User: What surface does the binder cover on this target, a Bet v I/Major latex protein domain-containing protein from rosids?
Target: MTLAGTLETELELKSPADKYFKRISSELHHAPNASPDKVHAIEVHEGDWETPGSVKLWTYTLNGKKEVIKDKIEVDEAKKSVTLVAVDGHVMEKYKSYKVTLHIVPKGEASVAKITLNFEKHHESHDDPKDYLQCVISVAKDIDEHLGSQAD
Starting binder: SPPLSEEELEELERRLEEKIARGEIQAFLEDGDVIIYRFADEDSEESEKIFRIAKRIVRERNQ

Folding the sequences together gives this model.
């Protein structure tokens, strides 16, 4: 009987690691422009865009439906790791806990995003959050493309 | 960090296949991305080794 689980993936990114990490750790106000089909708005509820520990409300589309998530951002500069810890939103109706970690690893002039989704279900009948991971993957790829389009 | 010996790699592959057969790990390709689903009772170092092997197997199977 295990309600806790982990989903993992890796994404090859075109962006340099420092640039991508800066975007996801302190410049998330660009995400709605980068991924307009998925991310509709991000509002800072505590702190600011650049301060670790800030709390943001995301309005996004999941499987054709609008949802919200309020998460607290945790940043590890040494590892180039960002963790978004859910504190409220539609996701908390399904899960007791939910957090996404992006660990950005340099690969020459490019990088790799190692993405981990940790969760605990309220009940064994709830699905694993595969659709949430797919949404994170889509947004992460869109951010990478948006960064590349700004090179000039 | 030293590379794994051939014997160590073979043992990890056997353990991965056992976990896949029991449904403890699922690995597949989605739009060019390797996605691994697993339960959170694994050592993080072990999980990284398993992820690398699963990624290789999934990509080889889809060649």
């Amino acid at each position: 009987m295990t309600l806790a689980g982990t989903l993992e993936t890796e994404l090859e990114l075109k962006s340099p690691a420092d640039k991508y990490f800066k975007r996801i750790s302190s410049e998330l106000h660009h995400a709605p422009n980068a991924s307009p089909d998925k991310v509709h708005a991000i509002e800072v509820h505590e702190g600011d865009w650049e301060t670790p520990g800030s709390v943001k409300l995301w309005t996004y589309t999941l499987n054709g439906k609008k949802e919200v998530i309020k998460d607290k951002i945790e940043v590890d500069e040494a590892k180039k790791s960002v963790t978004l810890v859910a504190v409220d939103g539609h996701v908390m109706e399904k899960y007791k806990s939910y957090k996404v970690t992006l660990h950005i690893v340099p690969k020459g002039e490019a990088s790799v995003a190692k993405i981990t989704l940790n969760f605990e279900k309220h009940h064994e009948s709830h699905d694993d959050p595969k659709d949430y991971l797919q949404c994170v993957i889509s947004v992460a790829k869109d951010i990478d493309e948006h960064l590349g389009s700004q090179a000039d | 960090s030293p590379p794994l010996s051939e014997e160590e790699l073979e043992e990890l592959e056997r353990r991965l296949e056992e976990k896949i057969a029991r449904g403890e790990i699922q690995a597949f390709l989605e739009d060019g991305d390797v996605i691994i689903y697993r339960f959170a009772d694994e050592d993080s170092e072990e999980s990284e080794k398993i992820f690398r092997i699963a990624k290789r197997i999934v990509r080889e199977r889809n060649q």

Reply: It covers the target's first strand, around Thr6 to Glu10, and the neighbouring helix, around Lys130 to Lys141. All structures and outcomes here are computed, not measured.

User: The starting binder has no reliable placement, so no contacts to go on. If it carried glutamate in place of Asp31, valine in place of Ile35 and isoleucine in place of Arg38, would binding get stronger?

Reply: No, it is predicted to weaken. These loop and second-strand substitutions leave the placement uncertain, so contacts cannot say why.

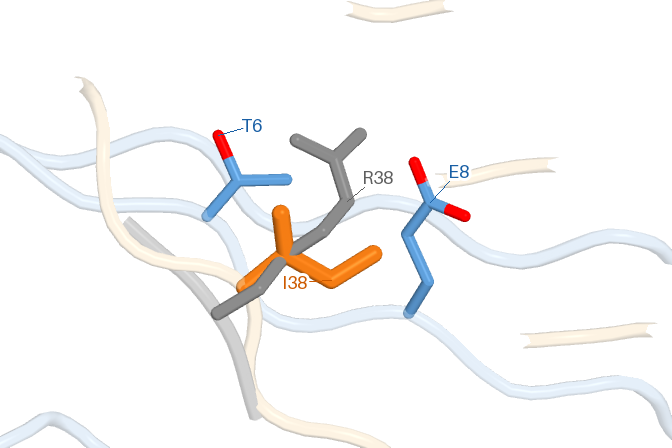
Isoleucine in place of Arg38 with target Thr6 and Glu8, the old side chain gray, the new orange and the target's residues blue. Each close-up shows one of several predicted models, with close polar atoms joined by dashes; the text goes by what most predictions agree on, which may be fewer bonds.

User: Tell me whether glutamine in place of Ile35 and phenylalanine in place of Tyr37, both in that unplaced strand, leave binding better or worse.

Reply: Worse, by prediction. Position 35 turns polar and position 37 loses its hydroxyl, but no dependable interface emerges to explain the result.

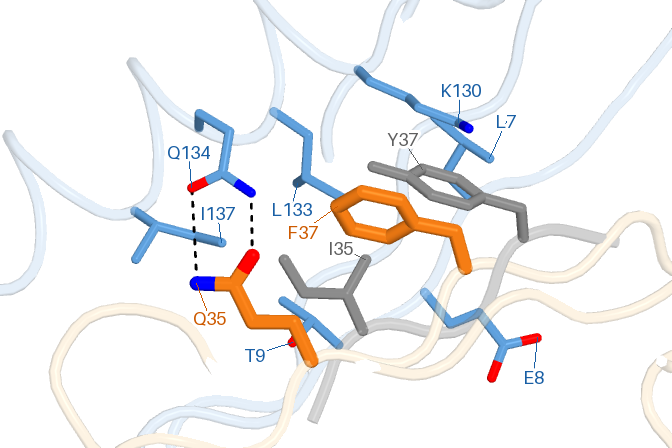
Glutamine at 35 and phenylalanine at 37 with target Leu7, Leu133 and Ile137.

User: Do aspartate in place of Glu30, glutamate in place of Arg38 and tyrosine in place of Phe51, all without known partners, reduce affinity?

Reply: Yes, predicted affinity decreases. The charge at 38 is reversed, but with the placement unresolved no substitution can be singled out.

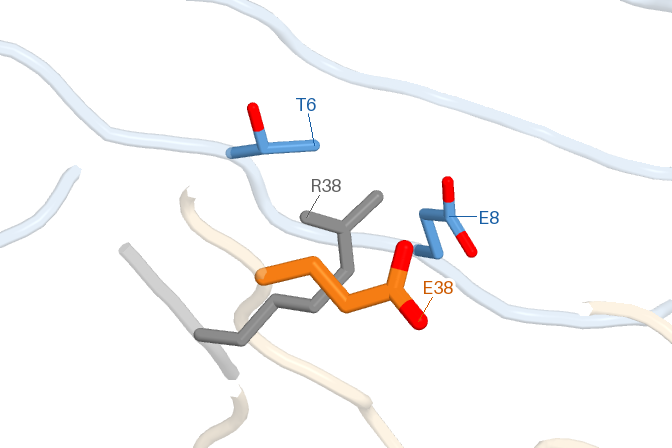
Glutamate in place of Arg38 with target Thr6 and Glu8.

User: Give a verdict on the effect of lysine in place of Ile36 and aspartate in place of Glu48, neither with established contacts.

Reply: Decline, as modelled. There is no trustworthy interface to interpret, and the start remains the running best.

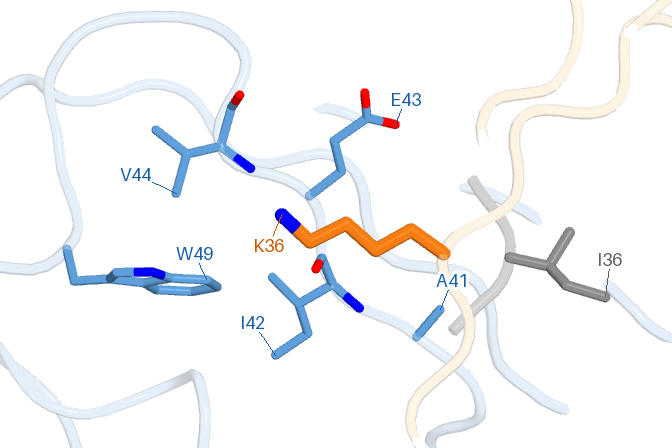
Lysine in place of Ile36 with target Ala41 to Val44 and Trp49, the old binder overlaid on the new pose.

User: With tryptophan in place of Phe28 and methionine in place of Ile36, strand residues lacking known partners, would binding get stronger?

Reply: Yes, predicted binding strengthens, and both carry forward. The binder now has a definite position: Trp28 rests against target Lys130, and Met36 hydrogen-bonds to target Glu8, backbone to backbone, as paired strands do. The larger ring may suit lysine's long hydrocarbon stem, though either substitution could be responsible.

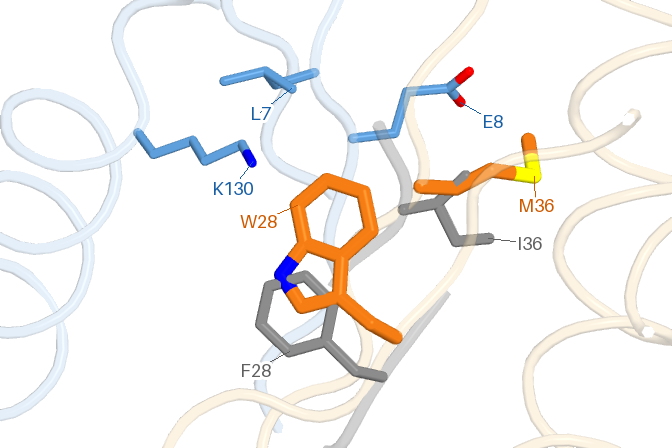
Tryptophan at 28 and methionine at 36 with target Leu7, Glu8 and Lys130.

User: Binder Val34 has a backbone hydrogen bond to target Thr9, Arg38 pairs with target Thr6 and salt-bridges Glu8, and Phe39 touches target Thr2. Is binding better or worse with leucine, glutamine and valine in their respective places?

Reply: Worse in the prediction, and the placement becomes uncertain again. Losing the salt bridge may contribute, as may leucine's weaker preference for strands.

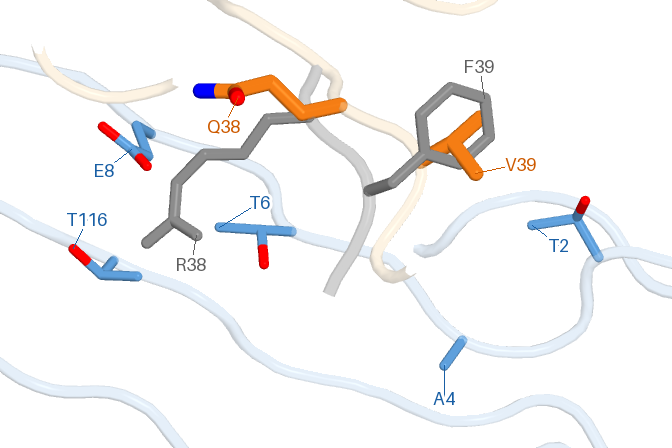
Glutamine at 38 and valine at 39 with target Thr2, Thr6 and Glu8.

User: Binder Asp33 salt-bridges target Lys141, and Met36 pairs with target Glu8. Do threonine in place of Asp33 and tyrosine in place of Met36 reduce affinity?

Reply: Yes, predicted affinity falls sharply, and no clear binding arrangement survives. Threonine cannot form a salt bridge, and tyrosine's ring may crowd the paired strands.

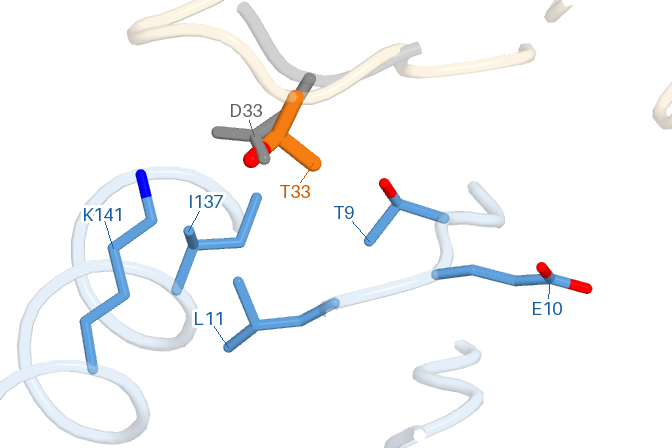
Threonine in place of Asp33 with target Thr9, Ile137 and Lys141.

User: Binder Tyr37 lies against target Gly5, Leu7, Phe119 and Asp128, while Ser44 has no lasting contact. What comes of glutamate in place of Tyr37 and aspartate in place of Ser44?

Reply: Improvement, the model predicts, and both are kept. Glu37 touches target Leu7 and Asp128, despite sharing the latter's charge. Asp44 has no steady partner, and binder Ala40 loses touch with target Ala4. These contacts do not explain the gain.

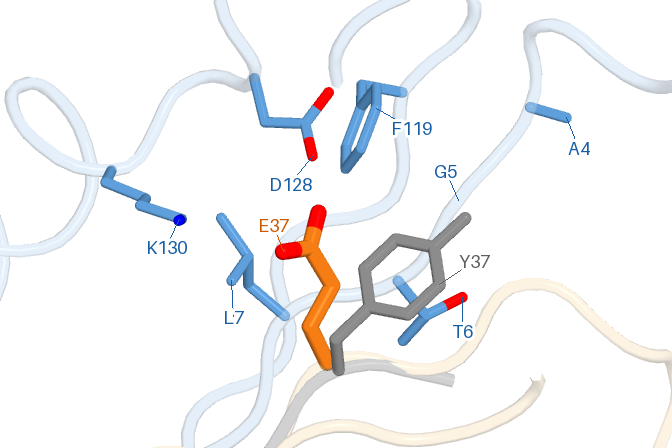
Glutamate in place of Tyr37 with target Leu7, Phe119, Asp128 and Lys130.

User: Binder Gln26 grazes target Lys130, Glu37 meets target Leu7 and Asp128, and Phe51, in the second helix, covers target Glu8, Thr9 and Glu10. Would histidine, glutamine and methionine in their respective places strengthen binding?

Reply: No, it is predicted to weaken greatly, with no reliable placement. Glutamine removes a like-charge pairing, but methionine gives up a flat ring that may hold the helix against the target's strand.

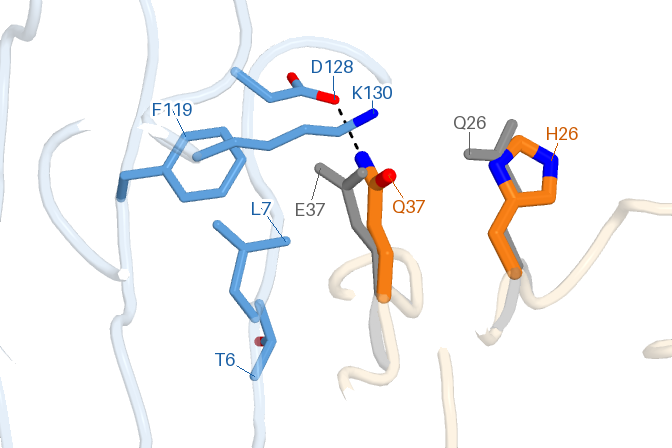
Histidine at 26 and glutamine at 37 with target Leu7, Asp128 and Lys130.

User: Binder Arg38 still engages target Thr6 and Glu8, Phe39 only brushes target Thr2, Ala4, Gly5 and Asp128, and Ile50 has no steady partner. Do histidine, asparagine and leucine in their respective places leave binding better or worse?

Reply: Better, as computed, and this becomes the running best. His38 keeps the backbone pairing and side-chain contact with target Thr6, and hydrogen-bonds to Glu8, so the salt bridge seems dispensable. Asn39 rests on target Thr2, while Leu50 stays off the interface. Shedding a little-used greasy ring may help, but the credit cannot be divided.

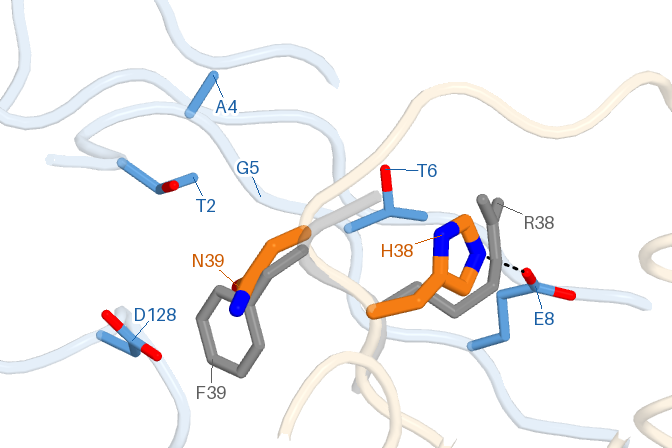
Histidine at 38 and asparagine at 39 with target Thr2, Thr6 and Glu8.

User: Do isoleucine in place of Glu37, beside target Leu7 and Asp128, and valine in place of Phe51, over target Glu8 to Glu10, reduce affinity?

Reply: Yes, expected affinity drops steeply, and the binder's position is no longer clear. Valine probably cannot cover what the ring does, and it favors helices less, though isoleucine may share the blame.

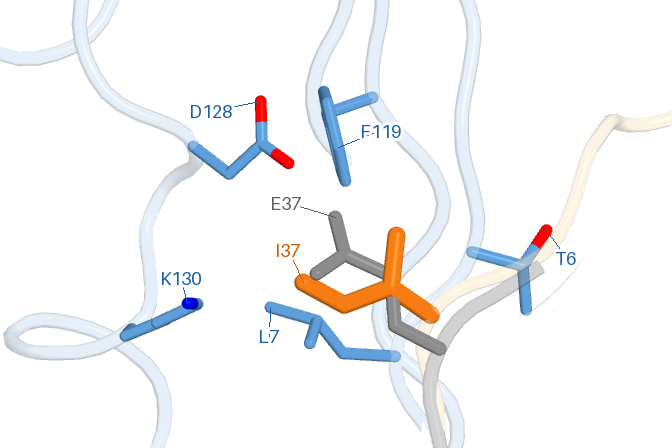
Isoleucine in place of Glu37, overlaid on the earlier pose, with target Leu7, Phe119 and Asp128.

User: One word, then, for glutamate in place of Asp33, the partner of target Lys141, with proline in place of Phe51, over the target's strand?

Reply: Decline, a large one in the prediction, with no settled placement. Glutamate keeps the charge but lengthens the reach. Proline removes the ring and tends to break helices, making it the likelier cause.

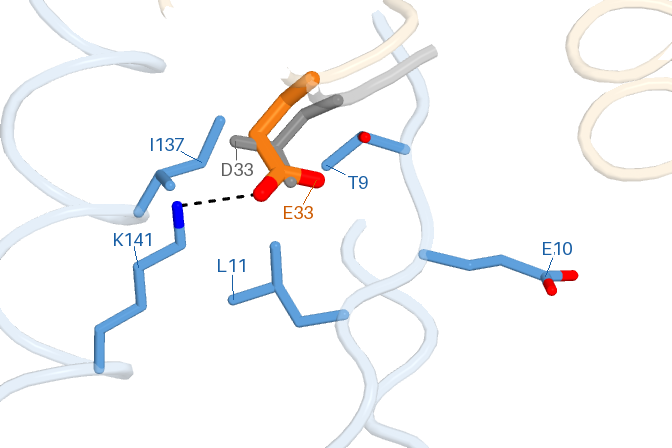
Glutamate in place of Asp33 with target Thr9, Ile137 and Lys141.

User: Binder Asp31, in a loop, skims target Lys141, and Lys55 salt-bridges target Glu10. With alanine in place of Asp31 and tyrosine in place of Lys55, would binding get stronger?

Reply: No, modelled binding is much weaker, and the interface is unresolved. Each substitution removes a charge facing an opposite one, which plausibly accounts for the loss.

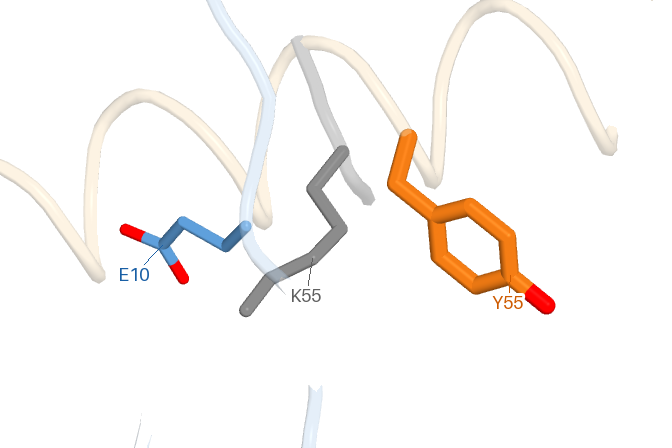
Tyrosine in place of Lys55, overlaid on the earlier pose, with target Glu10.

User: The binder's helical residues Leu9, Arg22 and Arg52 make no lasting target contact. Is binding better or worse with aspartate, lysine and glutamine in their respective places?

Reply: Better, by prediction, and all carry forward. Gln52 hydrogen-bonds to target Glu10, although binder Glu48 now also sits near that like charge. Asp9 and Lys22 remain off the interface. The new bond is a plausible reason, but is not tested alone.

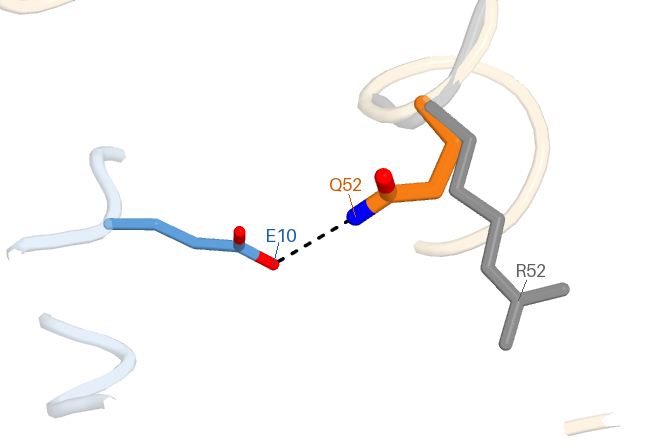
Glutamine in place of Arg52 with target Glu10.

User: Do arginine in place of Val34, whose backbone bonds to target Thr9, and asparagine in place of His38, which engages target Thr6 and Glu8, reduce affinity?

Reply: Yes, computed affinity decreases markedly, leaving no dependable placement. Valine favors strands more than arginine does, and asparagine favors them poorly, so the pairing may loosen.

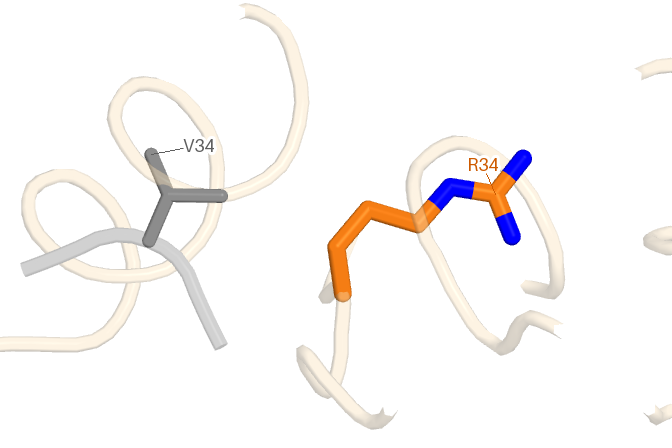
Arginine in place of Val34, overlaid on the earlier pose, with no target residue close enough to draw.

User: Binder Ala40, in a loop, now touches target Ala4 and Gly5, while Glu48 salt-bridges target Lys114 and sits near Glu10. What is the effect of proline in place of Ala40 and alanine in place of Glu48?

Reply: None, or close to it, in predicted binding, so the running best stands. Pro40 keeps the contact with target Ala4, and Ala48 has no steady partner. Losing an attraction and a repulsion together may cancel out.

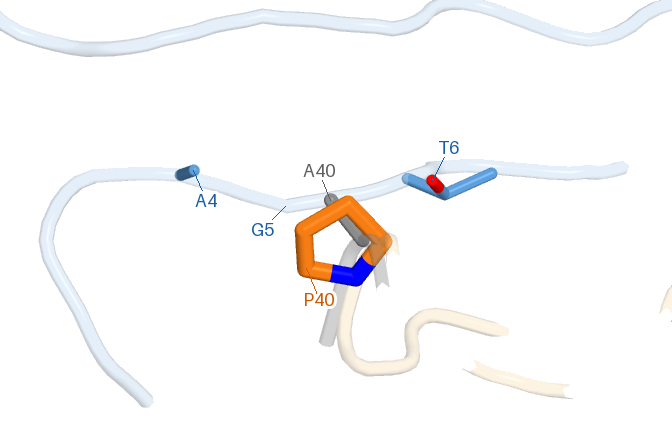
Proline in place of Ala40 with target Ala4, Gly5 and Thr6.

User: Which design is best overall?

Reply: The one that adds Asp9, Lys22 and Gln52 to the earlier retained substitutions. It is predicted to bind far better than the start, with a well-defined modelled interface.
Final binder: SPPLSEEEDEELERRLEEKIAKGEIQAWLEDGDVIMEHNADEDDEESEKLFQIAKRIVRERNQ

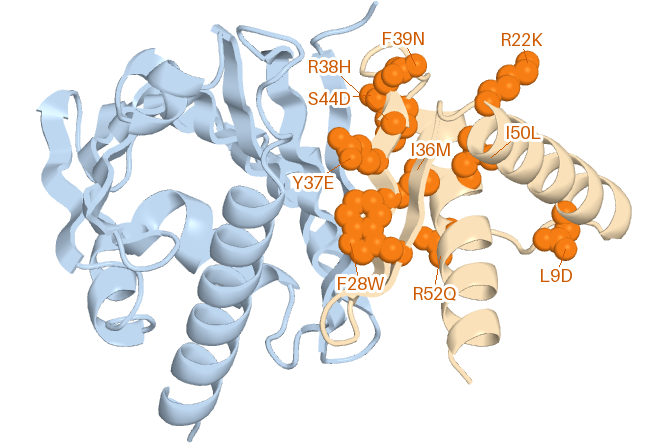
The final complex, with the target pale blue, the binder pale orange and side chains that differ from the start as orange spheres.

User: What does this target want from a binder?

Reply: The predictions favor a strand running along the target's first strand, with backbone bonds from binder Val34, Met36 and His38 to target Thr9, Glu8 and Thr6. Position 38 does well with a side chain that can also hydrogen-bond to Glu8.

Toward the target's helix, they favor a large aromatic at 28 against Lys130 and Leu7, hydrophobic Ile35 against Leu133, and Asp33 opposite Lys141. Glutamate is favored at 37, for unclear reasons. From the binder's helix, they favor Phe51 over target Glu8 to Glu10, with Gln52 and Lys55 as polar and positive partners for Glu10. Positions 40 and 48 look more tolerant.

They disfavor replacing Phe51, Asp33 or Val34, and stripping the charges at 31 and 55. Substitutions always come in groups here, so each single-position preference is an inference.